# Side-chain swaps in a minibinder against an isochorismatase-like protein

The target is a bacterial isochorismatase-like domain-containing protein.

Target sequence: MPNEILNIYKAYHRETYVGKNPALLVIDLYNLAYEGGAYPVHELVEDYPSSCGIHAWNALKPTQELIQEVREQGIAVIYSTRTQVKVNSTFRKMRNVKEDSFEIKEEVKPKEDDVIIFKERASCFFGTPLVSRLRKMGVDSLIVVGESTSGCVRASVVDAYSYGFHTVVVEECCFDRSELSHKINLFDLHHKYADVMNVNEVIKGLKEIKLKQ

Starting binder sequence: SISWRDALVSDEWLERELAYLDIIMAAQAGMDDEDAENLAQQRRQVAVVRRAYEARKARERRRQ

Folding the sequences together gives this model.
């Protein structure tokens, strides 16, 4: 980020942390985001307009590591994906959708007992049972990964903030079609709605919660 | 990759990433597969970054 933008937000500096009763929210890690392979997005976008290309593929390993740690701690993992249900919005029409486009990527697939939220809008909260499920679980904070940083991640984090959840966004485990868009939105989310943390900081925080319990 | 917290990115990196984003957004202009509000917000965010960059470059030119 340009130094001028960073100076405006200096007064918002604070300590980042993982909440005591978290759940992991895995947003929209479905096959469509990975189409065309691990290539620069500007080379894919003509054939695969929804693919995040190399950014999606690079996020797999840190996301798998985080999911593994979360499960070892006994923390709930909640997934979101979309349905193929036609929506009435004319600018929401999806092109080139295959039967398996919204199936969750095999490398990060849910376990049988995991909650899966099927959403029709950007936010995981809009028109879904997510709030009520989180409250029933006693969850007071969210750790957020997935795609896209500027779209469904951002929308879900704003709603999580509005519902009063302490929210962590994991930088290496989120992605977008543009690295610039990704960085801009992480900057904005960090200074307004959430704690943006690196995956190793999150794992350290999870282990510290376990030791106090 | 460069962390979002890094204050210093090269002018070359920023110019390249702005050009890539322009290509991505232009390819989407005829498509109905994305929320129009999200695209409009993304364009507004990019415009802020472009203005800050151009203002810095203009100040650098005046000082020469």
């Amino acid at each position: 980020m340009p130094n001028e933008i960073l100076n405006i937000y200096k007064a918002y500096h604070r300590e980042t942390y993982v909440g005591k009763n978290p759940a992991l929210l895995v947003i929209d890690l479905y096959n469509l985001a990975y189409e065309g392979g691990a290539y620069p997005v500007h080379e894919l976008v003509e054939d695969y307009p929804s693919s995040c290309g190399i950014h999606a593929w690079n996020a797999l390993k840190p996301t798998q590591e985080l999911i593994q740690e979360v499960r070892e701690q006994g923390i709930a993992v909640i997934y979101s994906t979309r349905t193929q249900v036609k929506v009435n919005s004319t600018f929401r029409k999806m092109r080139n959708v295959k039967e398996d486009s919204f199936e969750i990527k095999e490398e990060v697939k849910p376990k049988e007992d995991d909650v899966i939220i099927f959403k029709e809008r950007a936010s995981c909260f809009f028109g879904t049972p997510l709030v009520s499920r989180l409250r029933k679980m006693g969850v007071d904070s969210l750790i957020v990964v997935g795609e896209s940083t500027s779209g469904c991640v951002r929308a879900s984090v704003v709603d999580a903030y509005s519902y009063g959840f302490h929210t962590v966004v994991v930088e290496e485990c989120c992605f977008d079609r543009s690295e610039l868009s990704h960085k801009i939105n992480l900057f904005d989310l960090h200074h307004k709605y959430a704690d943006v943390m690196n995956v190793n900081e999150v794992i350290k925080g999870l282990k510290e919660i376990k030791l106090k319990q | 990759s460069i962390s979002w917290r890094d204050a210093l990115v090269s002018d070359e990196w920023l110019e390249r990433e702005l050009a890539y984003l322009d290509i991505i957004m232009a390819a989407q202009a005829g498509m109905d597969d994305e929320d129009a509000e999200n695209l409009a917000q993304q364009r507004r965010q990019v415009a802020v970054v472009r203005r800050a960059y151009e203002a810095r470059k203009a100040r650098e030119r005046r000082r020469q």

Every structure and every gain or loss in binding described here is a computed prediction, with no measurement behind it.

## 1. E17W

Problem: The binder's E17, in helix 2, lies close to another negative charge, the target's E179. What happens when tryptophan replaces it?

Solution: The design underperforms the start by a wide margin in silico, so E17 stays. No reliable bound arrangement emerges. The swap removes a possible repulsion, but the large ring may not fit here.

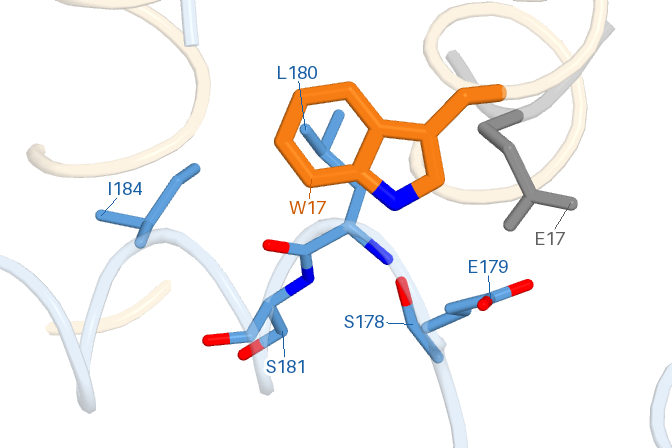
E17W laid onto the earlier pose, with the old side chain gray, the new one orange, and target residues S178, E179, L180, S181 and I184 blue. The close-ups each come from a single predicted structure, whose polar contacts are dashed; the text goes by what most predictions agree on, which may be fewer bonds.

## 2. R59K

Problem: In helix 3, the binder's R59 forms a salt bridge with the target's E4. How does lysine, which is also positive, compare?

Solution: The two are about level in silico, and the start remains the best design so far. K59 holds no lasting contact with the target, while binder D32 now rests against target R92. The salt bridge seems to add little.

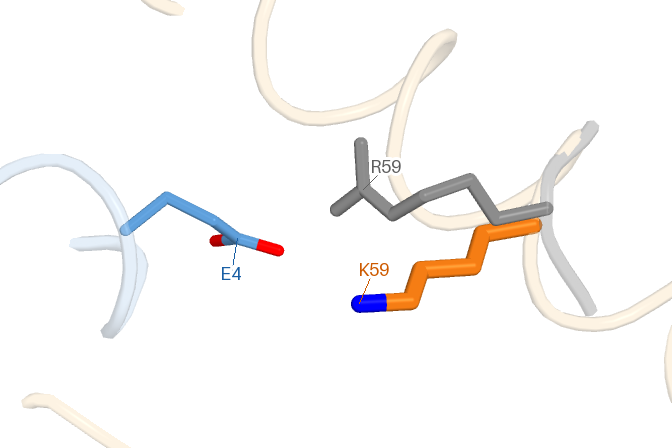
R59K beside the target's E4.

## 3. Q28L

Problem: The binder's Q28, in helix 2, lies against the target's R177. What does a swap to nonpolar leucine do?

Solution: This design outperforms the start in silico, and Q28L is carried forward. L28 still meets R177 and also reaches the target's V45 and P49, whose hydrocarbon surfaces probably suit leucine better than an amide.

The binder also shifts. Its R5 gains a hydrogen bond to target H190 and its L8 settles against target K183 and F187, while its I2 and S3 give up some contacts. The benefit may therefore be partly nonlocal.

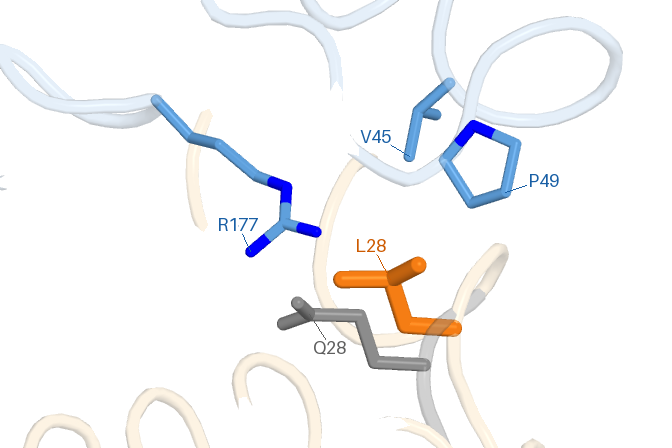
Q28L with the target's V45, P49 and R177.

## 4. R56I

Problem: The binder's R56, in helix 3, has no consistent contact with the target. Does changing it to isoleucine matter?

Solution: It does: in silico the design greatly underperforms the best design so far, and R56 is retained. I56 has no regular partner either, so local contacts do not explain the drop. Farther away, binder R5 loses its bond to target H190, and binder L8 leaves target K183 and F187, which suggests an indirect effect on how the binder sits.

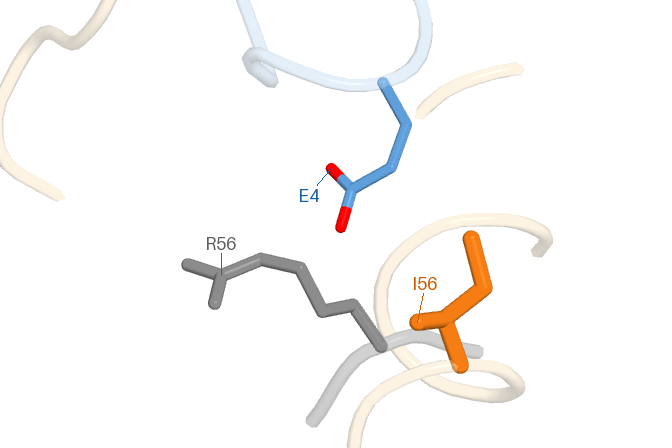
R56I and the target's E4, with the old binder laid onto the new pose.

## 5. D35F and V46A

Problem: The binder's loop residue D35 only grazes the target's R177, and its V46, in helix 3, makes no sustained contact. What follows from making them phenylalanine and alanine, respectively?

Solution: Together they far outperform the best design so far in silico, and both are kept. The new side chains make only light contact, F35 with target R82 and A46 with target L180 and I184. However, binder N38 gains a hydrogen bond to the backbone of target S150, and binder Q42 nestles against target S181. Helix 3 may be seated better, though neither swap can be credited alone.

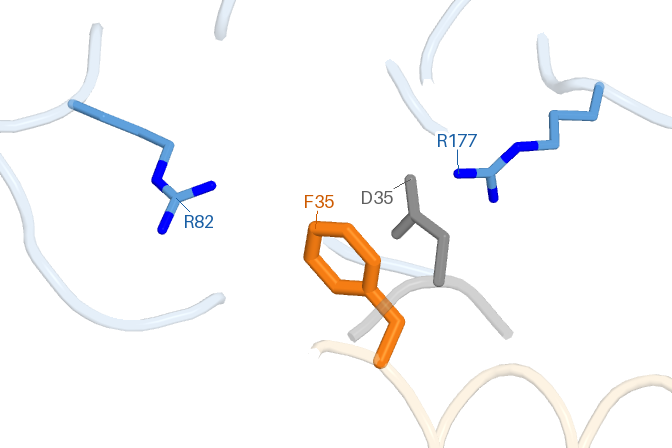
D35F with the target's R82 and R177.

## 6. F35E

Problem: The binder's F35 just brushes the target's R82. With arginines nearby on the target, how does glutamate fare?

Solution: Glutamate underperforms phenylalanine in silico, so F35 stays. E35 does form a salt bridge with target R177, but that pairing may not repay the cost of stripping water from the charges.

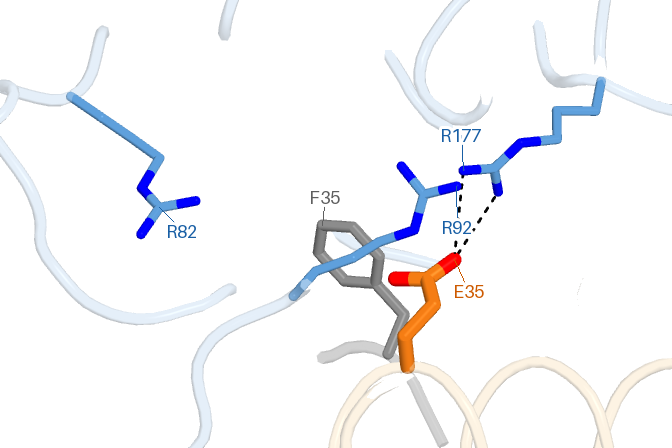
F35E among the target's R82, R92 and R177.

## 7. I2N and I24Q

Problem: Near the binder's N-terminus, I2 makes a backbone hydrogen bond to target K183. In helix 2, I24 sits against target V41, H42 and R177. What if they become asparagine and glutamine, respectively?

Solution: The pair heavily underperforms the best design so far in silico and is dropped. The model cannot place this binder with confidence. Losing the nonpolar contact at I24 is a plausible cause, but this design alone cannot separate the swaps.

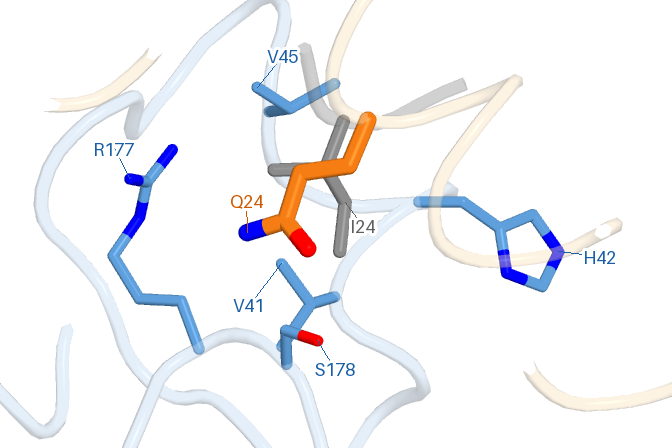
I24Q with the target's V41, H42, V45, R177 and S178.

## 8. S3E

Problem: Just before helix 1, the binder's S3 lightly touches the target's E171 and K183. What is the effect of glutamate here?

Solution: In silico it underperforms serine, which is kept. E3 only skims K183. Binder I2 and R5 lose hydrogen bonds and binder W4 parts from K183, although new contacts appear, including W4 with target V196. Repulsion from target E171 may be nudging this end of the binder aside.

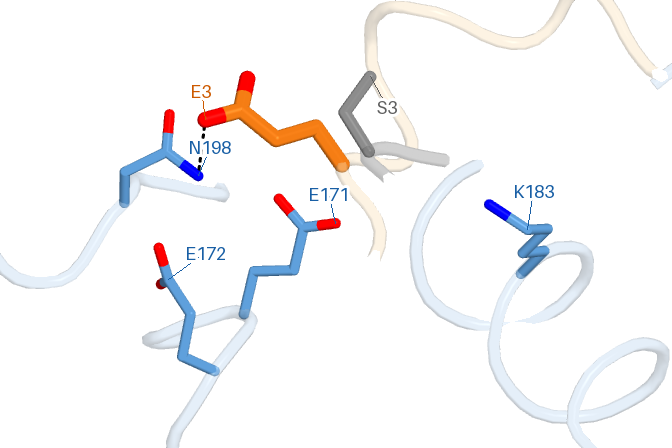
S3E near the target's E171, E172, K183 and N198.

## 9. W13N and Q45Y

Problem: The binder's W13, in helix 2, covers target E179, L180 and K183. Its Q45, in helix 3, touches target I184 and hydrogen-bonds to N185. How does a design with asparagine at 13 and tyrosine at 45 do?

Solution: It underperforms the best design so far severely in silico, and neither swap is adopted. There is no dependable bound structure to inspect. Asparagine lacks tryptophan's broad surface, and tyrosine may be too bulky for glutamine's place, so either or both could be responsible.

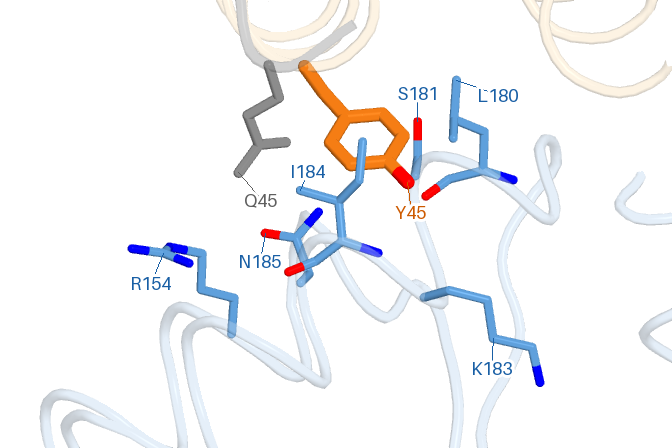
Q45Y laid onto the earlier pose, with target residues including R154, I184 and N185.

## 10. R59L

Problem: The binder's R59 still pairs with the target's E4. What happens when leucine removes its charge altogether?

Solution: The design roughly ties the best design so far in silico, and R59 is left in place. L59 finds no stable partner on the target. Lysine and leucine both lose the salt bridge at no clear cost, so it appears dispensable.

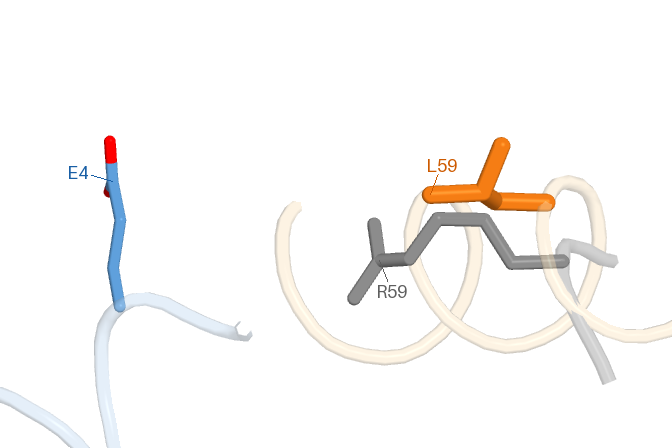
R59L beside the target's E4.

## 11. W4F

Problem: The binder's W4, in helix 1, nests among target E171, K183, L186, F187, H190 and H191, with a backbone hydrogen bond to E171. How does a smaller aromatic, phenylalanine, compare?

Solution: Phenylalanine underperforms by a large margin in silico, so W4 remains. The binder no longer has a well-defined position on the target. This site probably needs the size and shape of tryptophan's fused rings.

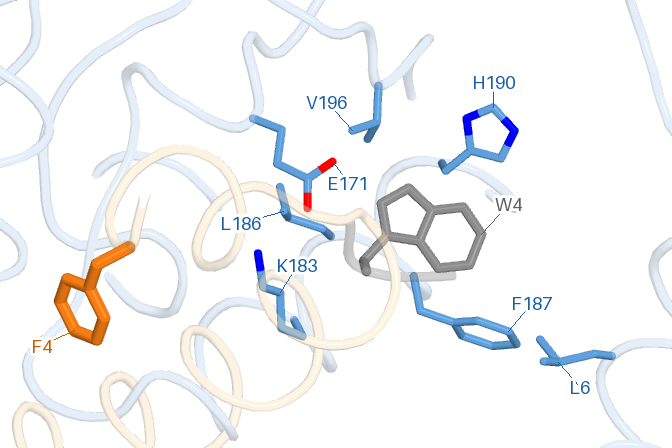
W4F laid onto the earlier pose, with target residues including E171, K183, L186, F187 and H190.

## 12. A52I

Problem: The binder's A52, in helix 3, touches the target's P2. What does the larger isoleucine do there?

Solution: The swap is set aside, since it greatly underperforms the best design so far in silico. No trustworthy complex is predicted. A branched side chain may crowd a spot where alanine's methyl group just fits.

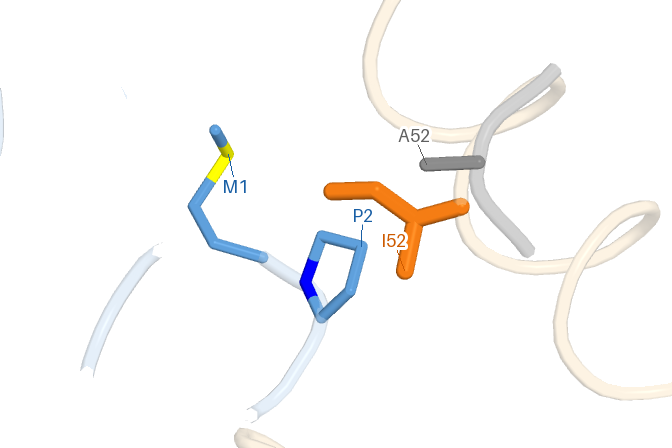
A52I laid onto the earlier pose, next to the target's M1 and P2.

## 13. I23F

Problem: In helix 2, the binder's I23 leans on the target's H42. What comes of offering that histidine a phenylalanine ring?

Solution: In silico the ring underperforms isoleucine by far, and I23 stays. The binder's placement becomes uncertain. Aromatic rings can stack with histidine, but perhaps this position lacks the room or the angle.

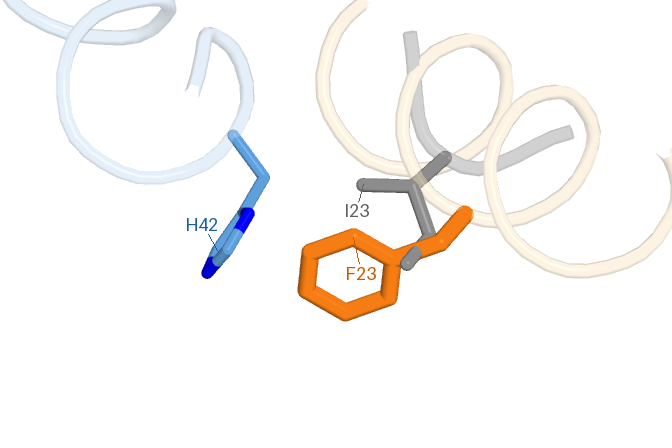
I23F beside the target's H42.

## 14. E17N

Problem: In the best design so far, the binder's E17 lies against target E179 and L180. How does the shorter, neutral asparagine fare?

Solution: It strongly underperforms glutamate in silico and is not kept. N17 hardly reaches either residue. Binder F35 gains contacts, but binder I24, L28 and Q42 lose their packing against target H42, R177 and S150, respectively. With both a larger and a smaller neutral residue doing poorly, glutamate's length or charge seems to be worth more than relief from the nearby like charge.

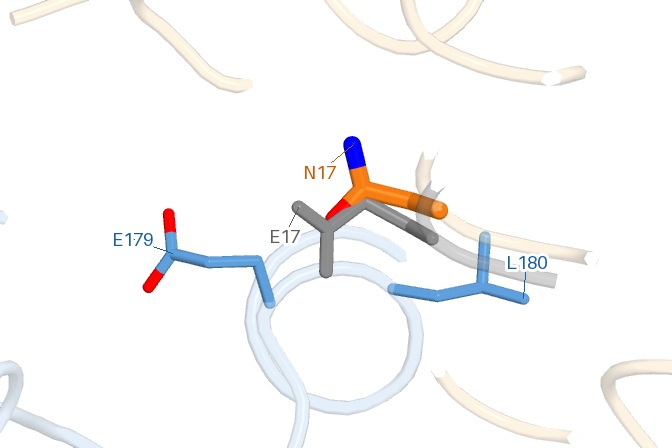
E17N with the target's E179 and L180.

## 15. M31W and D32E

Problem: In the loop after helix 2, the binder's M31 grazes target K93, and its D32 has no persistent contact. What results from tryptophan at 31 and glutamate at 32?

Solution: The design far underperforms the best design so far in silico, and both swaps are discarded. W31 spreads over target K93, M94 and R95, while E32 stays unengaged. Target R177 trades binder L28 for F35, and binder Q42 stops packing against target S150. The new loop contacts may come at the expense of more useful ones, though the share of each swap is unknown.

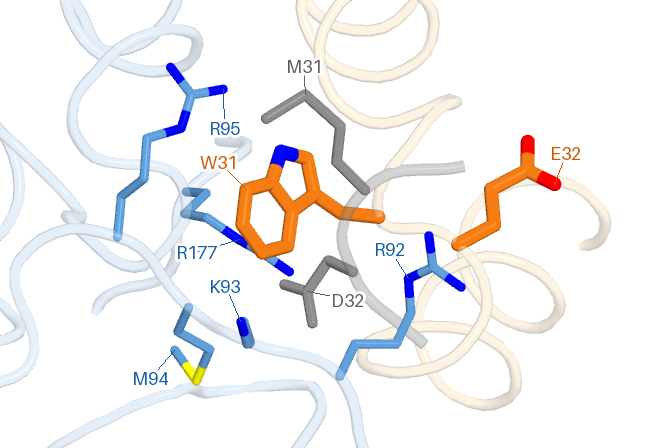
M31W and D32E with the target's R92, K93, M94, R95 and R177.

## 16. E34H and N38E

Problem: The binder's loop residue E34 forms a salt bridge with target R82, and its N38, in helix 3, hydrogen-bonds to target S150, including its backbone. What if they become histidine and glutamate, respectively?

Solution: This combination underperforms sharply in silico, leaving the best design so far unchanged. H34 meets target R92, K93 and M94 and bonds to the K93 backbone, while E38 pairs with target R177. Meanwhile, binder Q42 loses its packing at S150 and its hydrogen bond to target S181. The original polar network is probably more valuable than its replacement, but the two swaps cannot be judged separately.

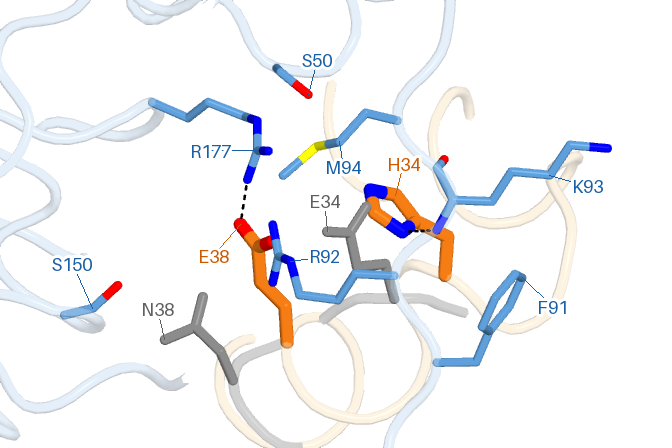
E34H and N38E with target residues including R92, K93, M94, S150 and R177.

## 17. I2N

Problem: The binder's I2 makes a backbone hydrogen bond to target K183. What does asparagine do here as a lone swap?

Solution: It underperforms isoleucine in silico, so I2 is retained. The bond disappears, and N2 only brushes target E171, V196, N198 and E201. Despite some gains elsewhere, binder A7 and L8 lose contact with target K183 and F187, respectively, so isoleucine may help position helix 1. The drop is milder than in design 7, suggesting that I24Q added harm there.

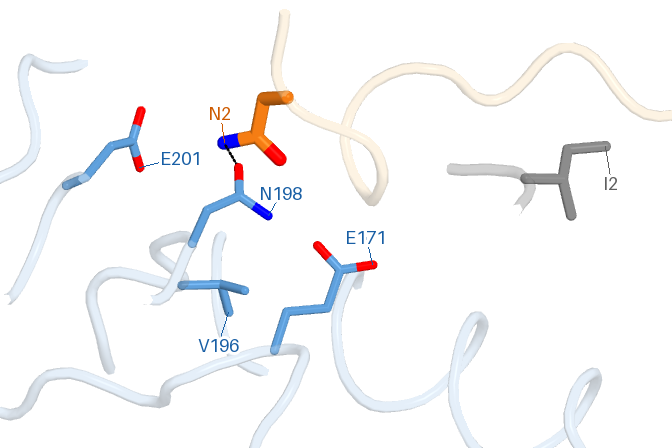
I2N near the target's E171, V196, N198 and E201, with the old binder laid onto the new pose.

## 18. L21F

Problem: The binder's L21, in helix 2, makes only glancing contact with target S178, L180 and S181. How does phenylalanine compare?

Solution: Phenylalanine outperforms leucine in silico and is adopted. F21 presses against target L180, and binder L8 gains contact with target I184. The larger ring probably fills space that leucine leaves open.

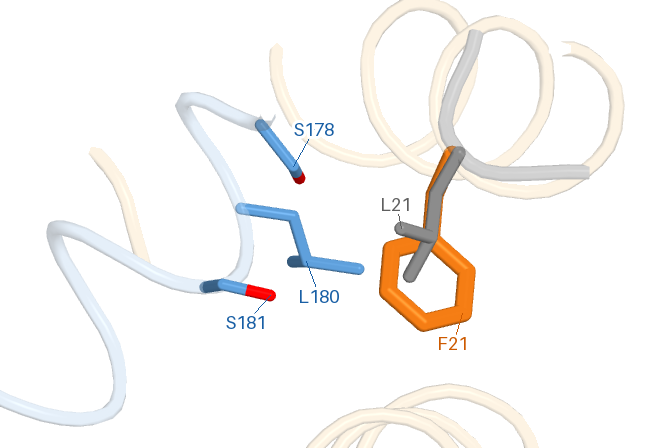
L21F with the target's S178, L180 and S181.

## What this target wants from a binder

Design 18 is the best overall. It carries Q28L, D35F, V46A and L21F, far outperforms the start in silico, and has a confidently predicted interface.

Final binder sequence: SISWRDALVSDEWLERELAYFDIIMAALAGMDDEFAENLAQQRRQAAVVRRAYEARKARERRRQ

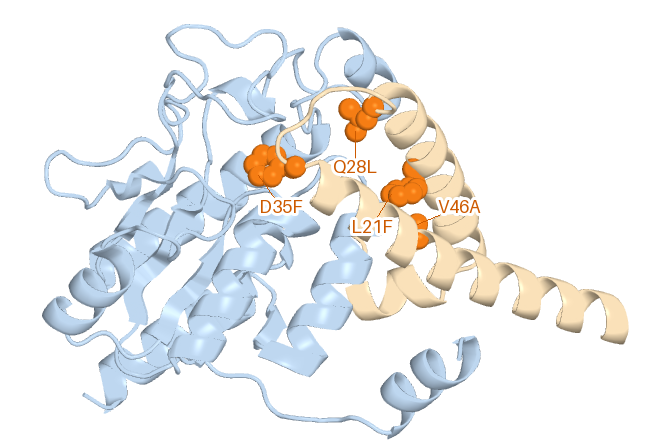
The final complex, with the target pale blue, the binder pale orange, and side chains that differ from the start as orange spheres.

The predictions favor tryptophan at binder position 4, set among the target's K183, L186, F187, H190 and H191. Along helix 2, they favor a largely nonpolar face: W13 and F21 against target L180, I23 and I24 against target H42, and L28 against target V45, P49 and R177. The evidence for W13 and I24 comes from paired swaps.

In helix 3, the favored designs keep the amides N38, Q42 and Q45, which hydrogen-bond to target S150, S181 and N185, and a small side chain at 52. Binder F35 and A46 are favored as a pair, while position 59 tolerates both lysine and leucine.

The predictions argue against more bulk at binder positions 23 and 52, glutamate at 3 or 35, and the paired swaps that reach toward target K93 and M94 while loosening contact with S150. They also favor keeping the binder's I2, E17 and R56, which appear to matter more than their direct contacts suggest.